# An antibody Fv against arsenate reductase, swap by swap

The starting design is an antibody Fv that sits over the N-terminus of arsenate reductase (glutaredoxin) from Bdellovibrionales. CDR-H3 and CDR-L3 close around the target's first residues, CDR-H2 lies against the neighbouring strands, and CDR-L1 and CDR-L2 reach the C-terminal helix.

Target: MRDVIIFHNPKCSKSRETLELLKSNKIQPEIIEYLKTPLNKDKLLQLMALYKGDVRDFVRTKEDLFKELRPTITNKEEIATLLEKHPKLMERPLVVTSDRAAFGRPPEKVLELLT

Starting design: VH: EVKLVESGGGLVKPGGSLKLSCAASGFDFGAHAMSWVRQTPEKRLEWVATIGPWQGRVYSLDSVKGRFTFFRDNARNTLYLQMSSLRSEDTAMYFCSRNGHLDILDYWGQGTLVTVSS VL: DVLMTQTPLSLPVGLGDQASISCRSSQSLLIEVGINFLEWYLQKPGQSPKLLIYKASKRFSGVPDRFSGSGSGTDFTLKISRVEAEDLGVYYCFQTIYKPLTFGGGTKLEIK

This is the structural model for those sequences.
Amino acid sequence: MRDVIIFHNPKCSKSRETLELLKSNKIQPEIIEYLKTPLNKDKLLQLMALYKGDVRDFVRTKEDLFKELRPTITNKEEIATLLEKHPKLMERPLVVTSDRAAFGRPPEKVLELLT
Amino acid sequence: EVKLVESGGGLVKPGGSLKLSCAASGFDFGAHAMSWVRQTPEKRLEWVATIGPWQGRVYSLDSVKGRFTFFRDNARNTLYLQMSSLRSEDTAMYFCSRNGHLDILDYWGQGTLVTVSS
Amino acid sequence: DVLMTQTPLSLPVGLGDQASISCRSSQSLLIEVGINFLEWYLQKPGQSPKLLIYKASKRFSGVPDRFSGSGSGTDFTLKISRVEAEDLGVYYCFQTIYKPLTFGGGTKLEIK
Repeated sequence: MRDVIIFHNPKCSKSRETLELLKSNKIQPEIIEYLKTPLNKDKLLQLMALYKGDVRDFVRTKEDLFKELRPTITNKEEIATLLEKHPKLMERPLVVTSDRAAFGRPPEKVLELLT
Repeated sequence: EVKLVESGGGLVKPGGSLKLSCAASGFDFGAHAMSWVRQTPEKRLEWVATIGPWQGRVYSLDSVKGRFTFFRDNARNTLYLQMSSLRSEDTAMYFCSRNGHLDILDYWGQGTLVTVSS
Repeated sequence: DVLMTQTPLSLPVGLGDQASISCRSSQSLLIEVGINFLEWYLQKPGQSPKLLIYKASKRFSGVPDRFSGSGSGTDFTLKISRVEAEDLGVYYCFQTIYKPLTFGGGTKLEIK
């Protein structure tokens, strides 16, 4: 399977576990280290459009930086603006297909993308 | 509506070069892997390559590595195949296709014919 | 390379008859989570191939329910319950797990 993208942080255990779970299921994702290759606002909006859950799930609200900034995150535009400026506030891993997205928290949740 | 239109085929001599294009419309091109599939004169289908959606990672037949270059321009919604060192066995109808859910090839272009003959 | 063997090569049928097409792979197409990565395509005369079935048994959008896929692992079958004139063409199975991705050799469905 080659129509899968993982937005990956190799320093995050859930991100590493999710990547290995995809590989063990014969998925060869394109790996995007979003901290090295930051996402712009338009790309973030595209990713949120694929997600069927609450788009606030994209934001790591327990991070010290989030608590310091105290940003508004009431809609997709505010979330995209925040995550473009502060990529480390993005929840990870995010696994995306052409029409769906899931966070690997827990890692096995991304296997829903196969159904 | 999803549309894929191939162009650039033609008649070339062995050792020649061609550049194929696939113009895409009606969907988010950057969200999909794209594939090249060729059909021989004997009507056999042969997968040639898949090009990843985001950074264009290439998966291809070993027999075309070093001769075919695959790339995409997401800003122009266009997939490319640069062929060189063409051989008679490369003679085929070349289709581009979109990879959908689980790598299904859910939409195909009409094809562009490549004939390699002395 | 994964060899995909289709039988028969040619299948003459009468309109309204049932048709059955076999595809065998040289390696299992079943992954750990229980999904078979086996697809069926139809190429009508003068047209590009079109997807019929994926996951061995799931009909793609717009495909009539007279088409059904079955099988698991290495042995797969496509059935057409009542053949119509629009069903004529060449049927191909396809696997996407192992590189290179490989098609079967095709089965031509034709009127006898």

All structures and binding outcomes here come from a computational model, with no experimental measurement behind them. Numbering is sequential along each chain. Binder residues carry VH or VL, and unprefixed residues belong to the target. Each design modifies the baseline, meaning the best design so far.

## CDR-L1 and CDR-H2

VL I31T, in CDR-L1, underperforms the starting design in silico by a wide margin. The isoleucine rests against K26, whereas the threonine variant cannot be placed reliably on the target. Nonpolar contact with the lysine's carbon chain may matter here.

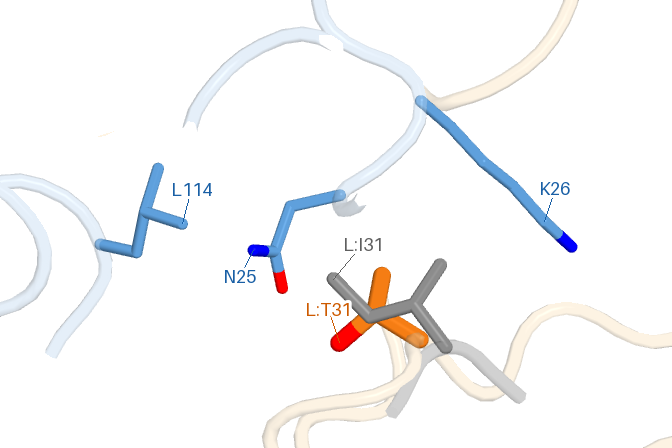
VL I31T near N25, K26 and L114, with the old side chain gray, the new one orange and target residues blue. The close-ups each come from a single predicted structure, whose polar contacts are dashed; the text follows the consensus of the predictions, so the two can differ.

VH P53E, in CDR-H2, underperforms too. Proline lies against I5 on a target strand, while glutamate gives up that contact and brings its negative charge close to D3. Repulsion is a likely cost.

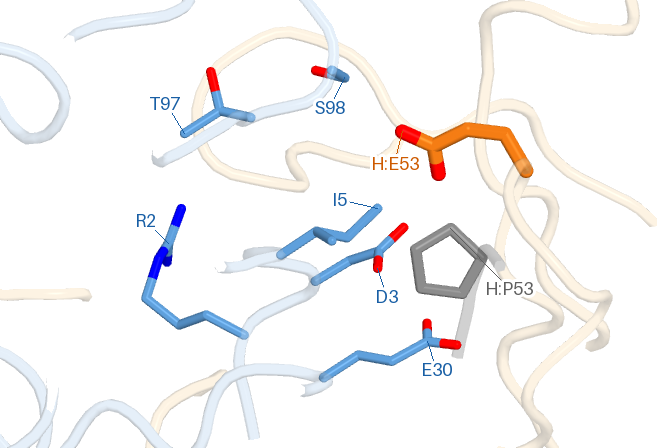
VH P53E with R2, D3, I5 and E30.

## Around the target's N-terminus and the T97–D99 loop

VH Q55R + VH H101S + VL T96I outperforms the starting design in silico and becomes the baseline. In CDR-H2, the arginine keeps the backbone hydrogen bond to E30, leaves I32 and adds a hydrogen bond to T37. In CDR-H3, serine trades histidine's contacts with L114 and T115 for hydrogen bonds to D99 and, through its backbone, S98. In CDR-L3, isoleucine retains the backbone bond to R2 and adds nonpolar contact with M1. Each could help, but their contributions cannot be separated.

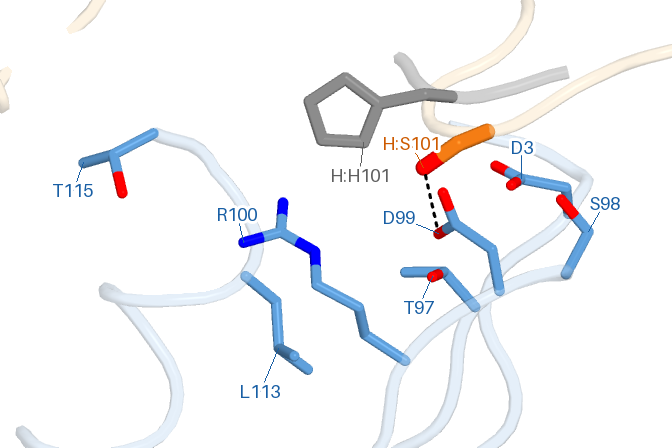
VH H101S with T97, S98, D99 and T115.

With VH D28R + VH D103S + VL F37S, the design underperforms this new baseline. VH D103, in CDR-H3, forms a salt bridge with R2, while serine only bonds to the backbone of M1 and D3. VL F37, in CDR-L1, exchanges its packing against M1 for a hydrogen bond to R2, and VH position 28 in CDR-H1 stays peripheral. The new polar contacts may not repay the lost charge pair and packing.

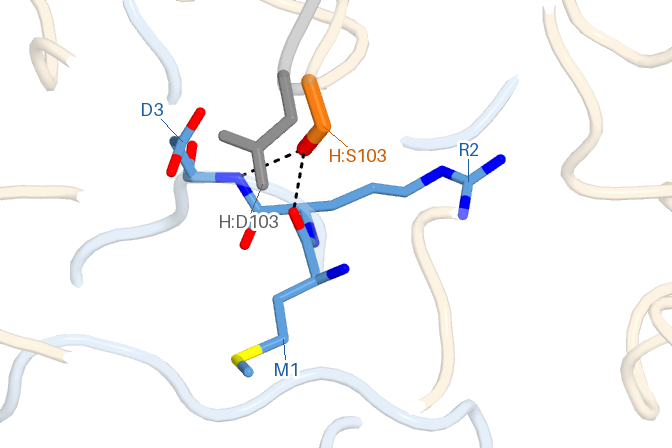
VH D103S beside M1, R2 and D3.

VH S101V heavily underperforms in silico. Valine touches D99, but the hydrogen bonds to S98 and D99 are gone. Since valine is fairly small but has no hydroxyl, this suggests that the loop wants a polar partner.

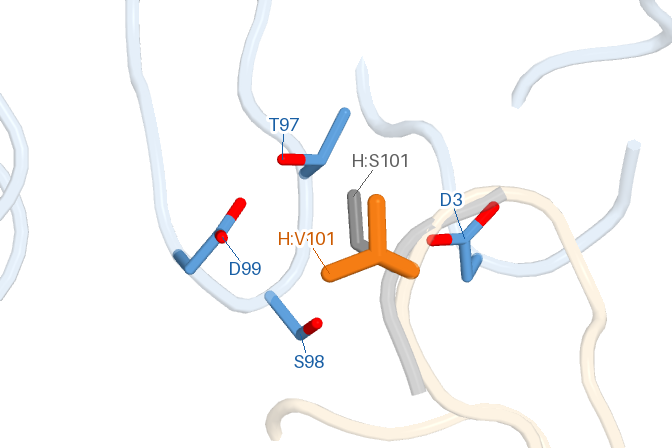
VH S101V with D3, T97, S98 and D99.

The CDR-H2 swap VH G52I also underperforms badly. Glycine only grazes R2 and E30. Isoleucine presses on D3 and I5, the pose shifts, and contacts such as VH W54 with K43 disappear. There is probably too little room for a bulky side chain.

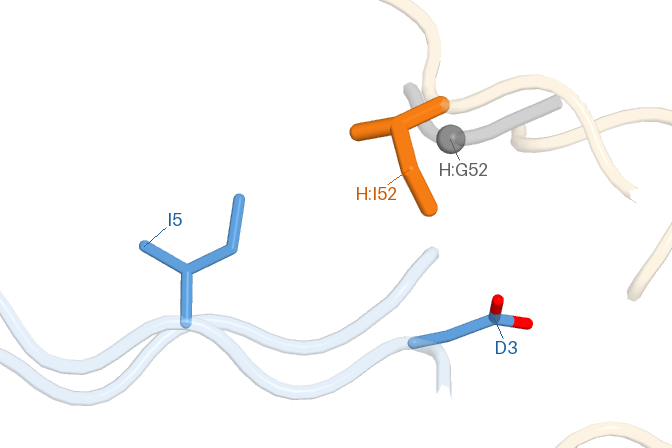
VH G52I near D3 and I5, with the old binder laid onto the new pose.

VH D28Y + VH S101Y + VL L101F falls far below the baseline in silico. VH Y28 gains a hydrogen bond and packing with Q46, and VL F101 in CDR-L3 meets R2 as leucine does. VH Y101 bonds to R100 and the backbone of L113–T115, abandoning S98 and D99. That loss echoes the valine result, though the other swaps may share the blame.

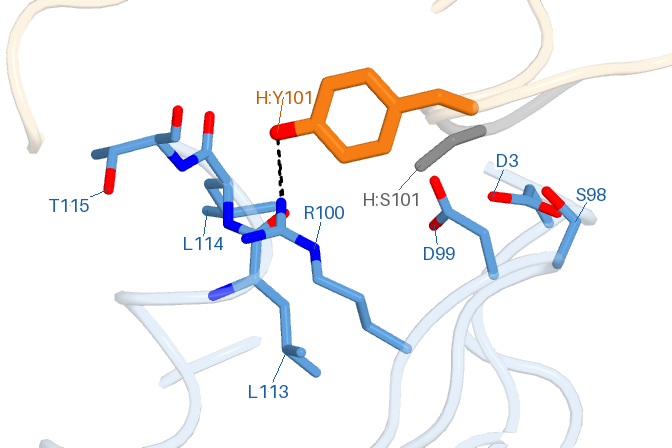
VH S101Y with S98, D99, R100 and L113–T115.

## The rim of the interface

VH G100S + VL E32L + VL V33L underperforms severely. In the baseline, VH G100 in CDR-H3 skims D3 and S98. In CDR-L1, VL E32 skims S24 and N25, while VL V33 nestles against N25 and L111. The variant yields no trustworthy pose, so contacts cannot identify the responsible swap.

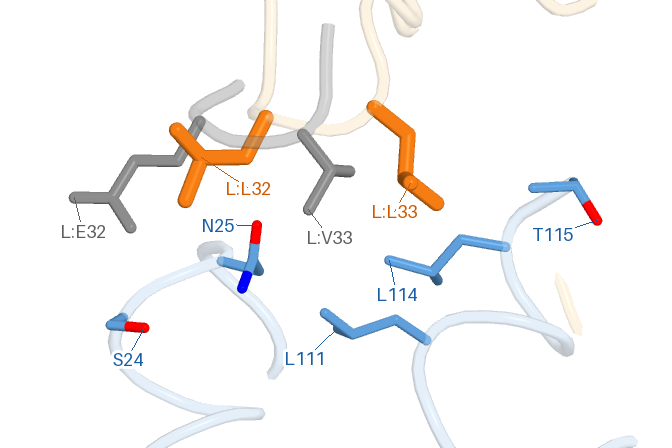
VL V33L and VL E32L near S24, N25 and L111, with the variant laid onto the earlier design's pose.

VL V33T, made alone, underperforms by a large margin in silico. Threonine still meets L111 but loses valine's packing and backbone hydrogen bond with N25. The side chains are similar in shape, so the added polarity is the likely problem.

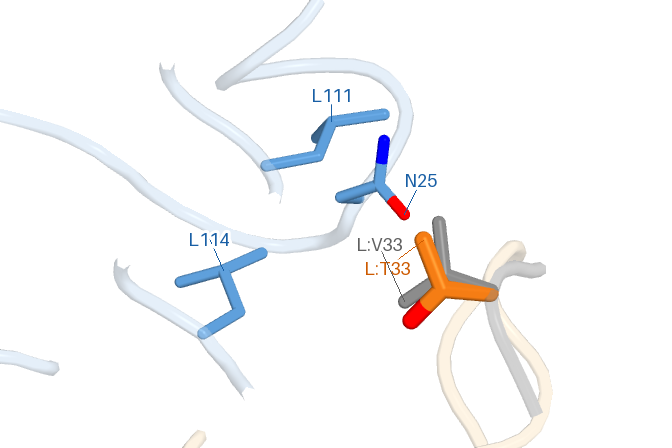
VL V33T with N25, L111 and L114.

VH D28S outperforms the baseline in silico and is carried forward. Aspartate only brushes Q46, and serine makes no lasting target contact. Elsewhere, VH S101 gains a hydrogen bond to T97, while VH P53 and VH W54 leave I5 and VH R55 loses its backbone bond to E30. These mixed changes do not clearly explain the gain.

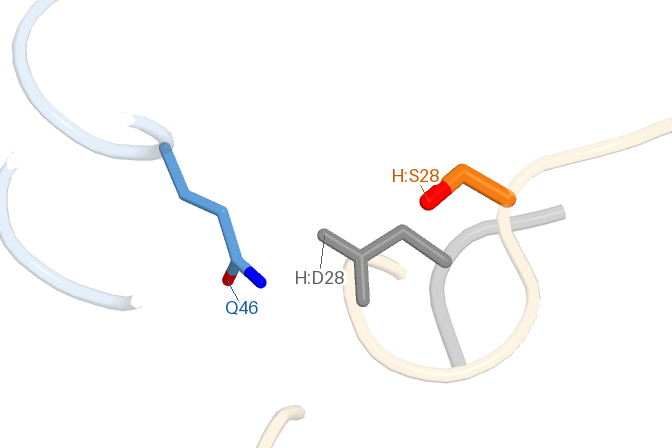
VH D28S shown with Q46.

Against that baseline, VL Y98V in CDR-L3 greatly underperforms. Tyrosine has only glancing contact with K26, and valine has no steady partner, so direct contacts explain little. The ring may support the neighbouring loops, since CDR-H3 loses hydrogen bonds to T97 and D3.

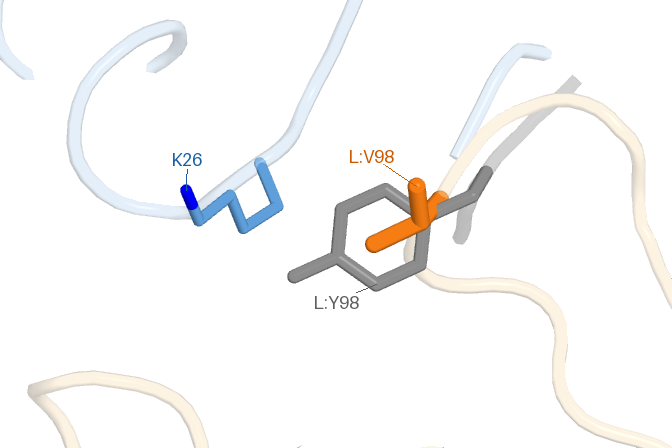
VL Y98V shown with K26.

## The pocket around M1 and R2

VH G52L underperforms sharply in silico. Leucine packs against R2 and E30, which glycine hardly reaches, but VH P53 loses D3 and VL I96 loses its backbone bond to R2. As with isoleucine, added bulk appears to disturb the surrounding fit.

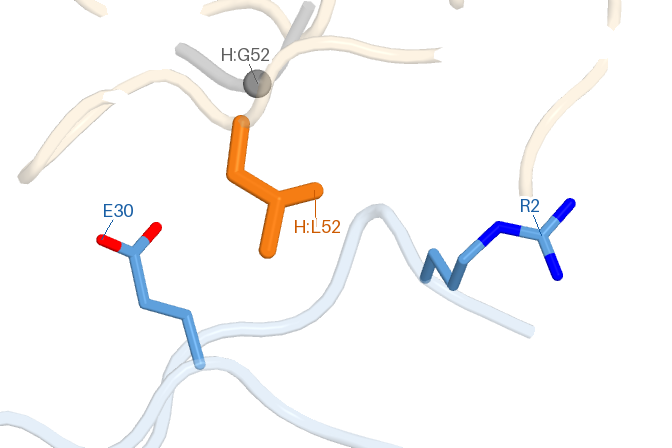
VH G52L with R2 and E30.

VL I96L underperforms the baseline, though less severely. Both isomers touch M1 and bond to R2 through the backbone, so their own contacts do not explain the difference. The altered branching may act indirectly, as VH S101 loses its bond to T97.

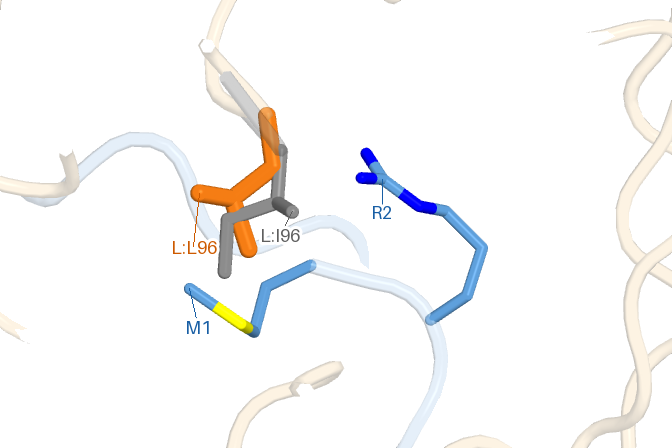
VL I96L beside M1 and R2.

The design carrying VH D103Y underperforms by a long way. Tyrosine still lies against M1 and R2 and makes a backbone bond to D3, but it loses the salt bridge and the hydrogen bond to R2's backbone. Together with the earlier serine variant, this suggests that the negative charge is valuable despite nearby D3.

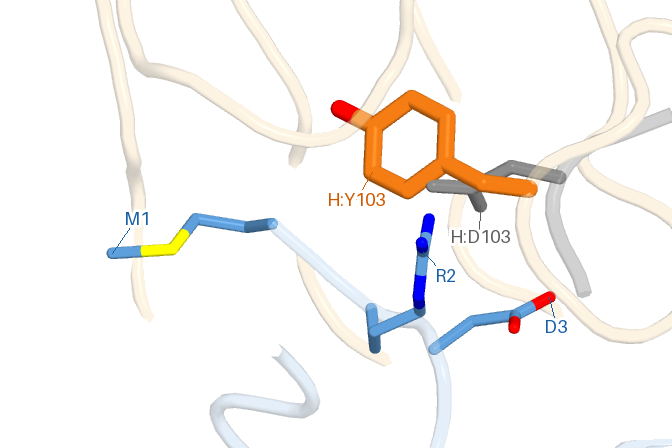
VH D103Y with M1, R2 and D3.

VH R55S + VH S101Y + VL I96F strongly underperforms in silico. VH S55 hydrogen-bonds to E30, which the arginine by now only brushes. However, VH Y101 again leaves the T97–D99 loop for the C-terminal backbone, and VL F96 loses both the M1 packing and the bond to R2. Either change could outweigh the gain at E30.

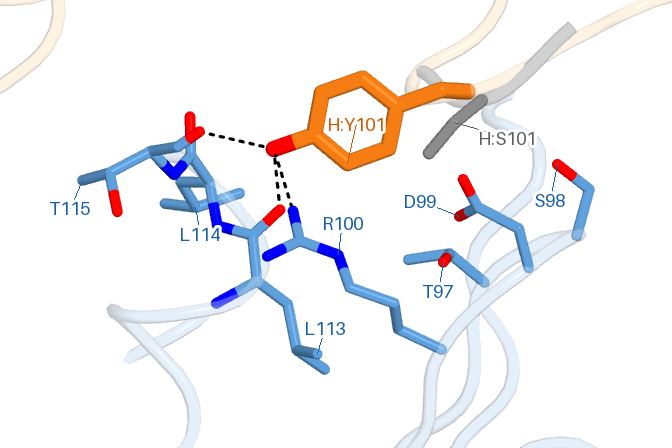
VH S101Y with T97–R100 and L113–T115.

VH Y59S, in CDR-H2, leaves the design far behind the baseline in silico. Tyrosine lies against R2, whereas serine scarcely reaches it, and the bond from VL I96 to R2 also disappears. The ring plausibly helps hold that arginine in place.

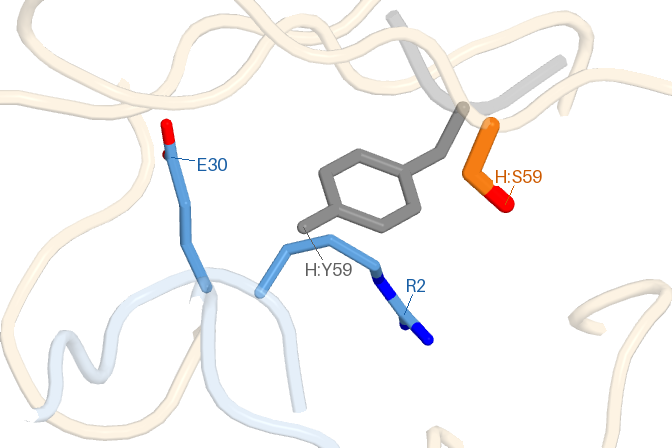
VH Y59S near R2 and E30.

## The target's C-terminal end

VH L102K + VL V33N + VL K55L underperforms drastically in silico. In the baseline, VH L102 in CDR-H3 spans M1 and L114, VL V33 meets N25 and L111, and VL K55 in CDR-L2 bonds to the backbone of L114 and T115. The variant has no dependable pose. Each swap reverses the polarity of a contacting side chain, so any of them could contribute.

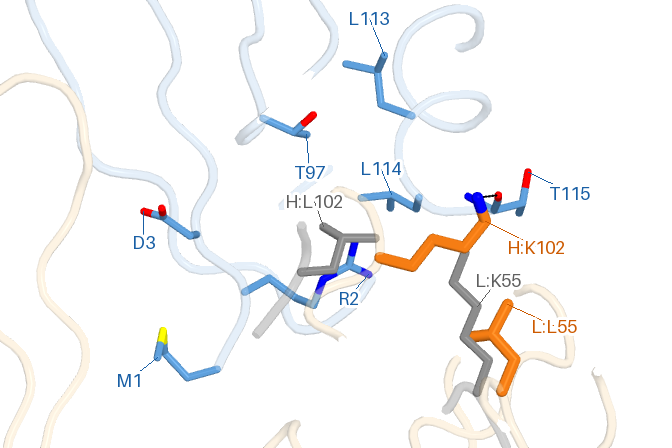
VH L102K and VL K55L with M1, D3, L114 and T115.

## What this target wants

The best design overall carries VH D28S + VH Q55R + VH H101S + VL T96I. It far outperforms the starting design in silico, and its interface is predicted with confidence.

Final design: VH: EVKLVESGGGLVKPGGSLKLSCAASGFSFGAHAMSWVRQTPEKRLEWVATIGPWRGRVYSLDSVKGRFTFFRDNARNTLYLQMSSLRSEDTAMYFCSRNGSLDILDYWGQGTLVTVSS VL: DVLMTQTPLSLPVGLGDQASISCRSSQSLLIEVGINFLEWYLQKPGQSPKLLIYKASKRFSGVPDRFSGSGSGTDFTLKISRVEAEDLGVYYCFQIIYKPLTFGGGTKLEIK

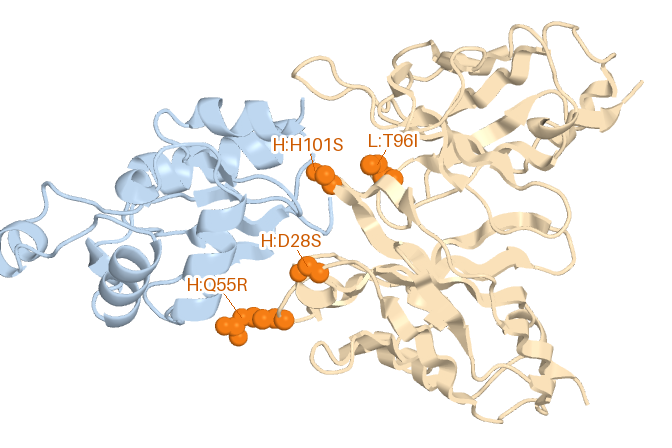
The final complex, with the target pale blue, the binder pale orange and side chains that differ from the start as orange spheres.

The predictions favor a binder that encloses M1 and R2. For R2, that means an acid at VH 103 and an aromatic ring at VH 59. M1 sits among nonpolar side chains at VH 102, VL 37 and VL 96, where isoleucine does better than leucine.

Beside that core, they favor a small hydrogen-bonding residue at VH 101, facing T97–D99, and nonpolar residues at VL 31 and VL 33, facing N25, K26 and L111. Serine is preferred to aspartate at VH 28, and tyrosine to valine at VL 98, although neither position makes much contact. The final model also has VH W54 against F7, K43 and L47, and VL K55 bonding to the C-terminal backbone, but neither is tested alone.

The predictions argue against bulk at VH 52, an acid at VH 53 near D3, threonine in place of the nonpolar CDR-L1 contacts, and loss of the salt bridge to R2.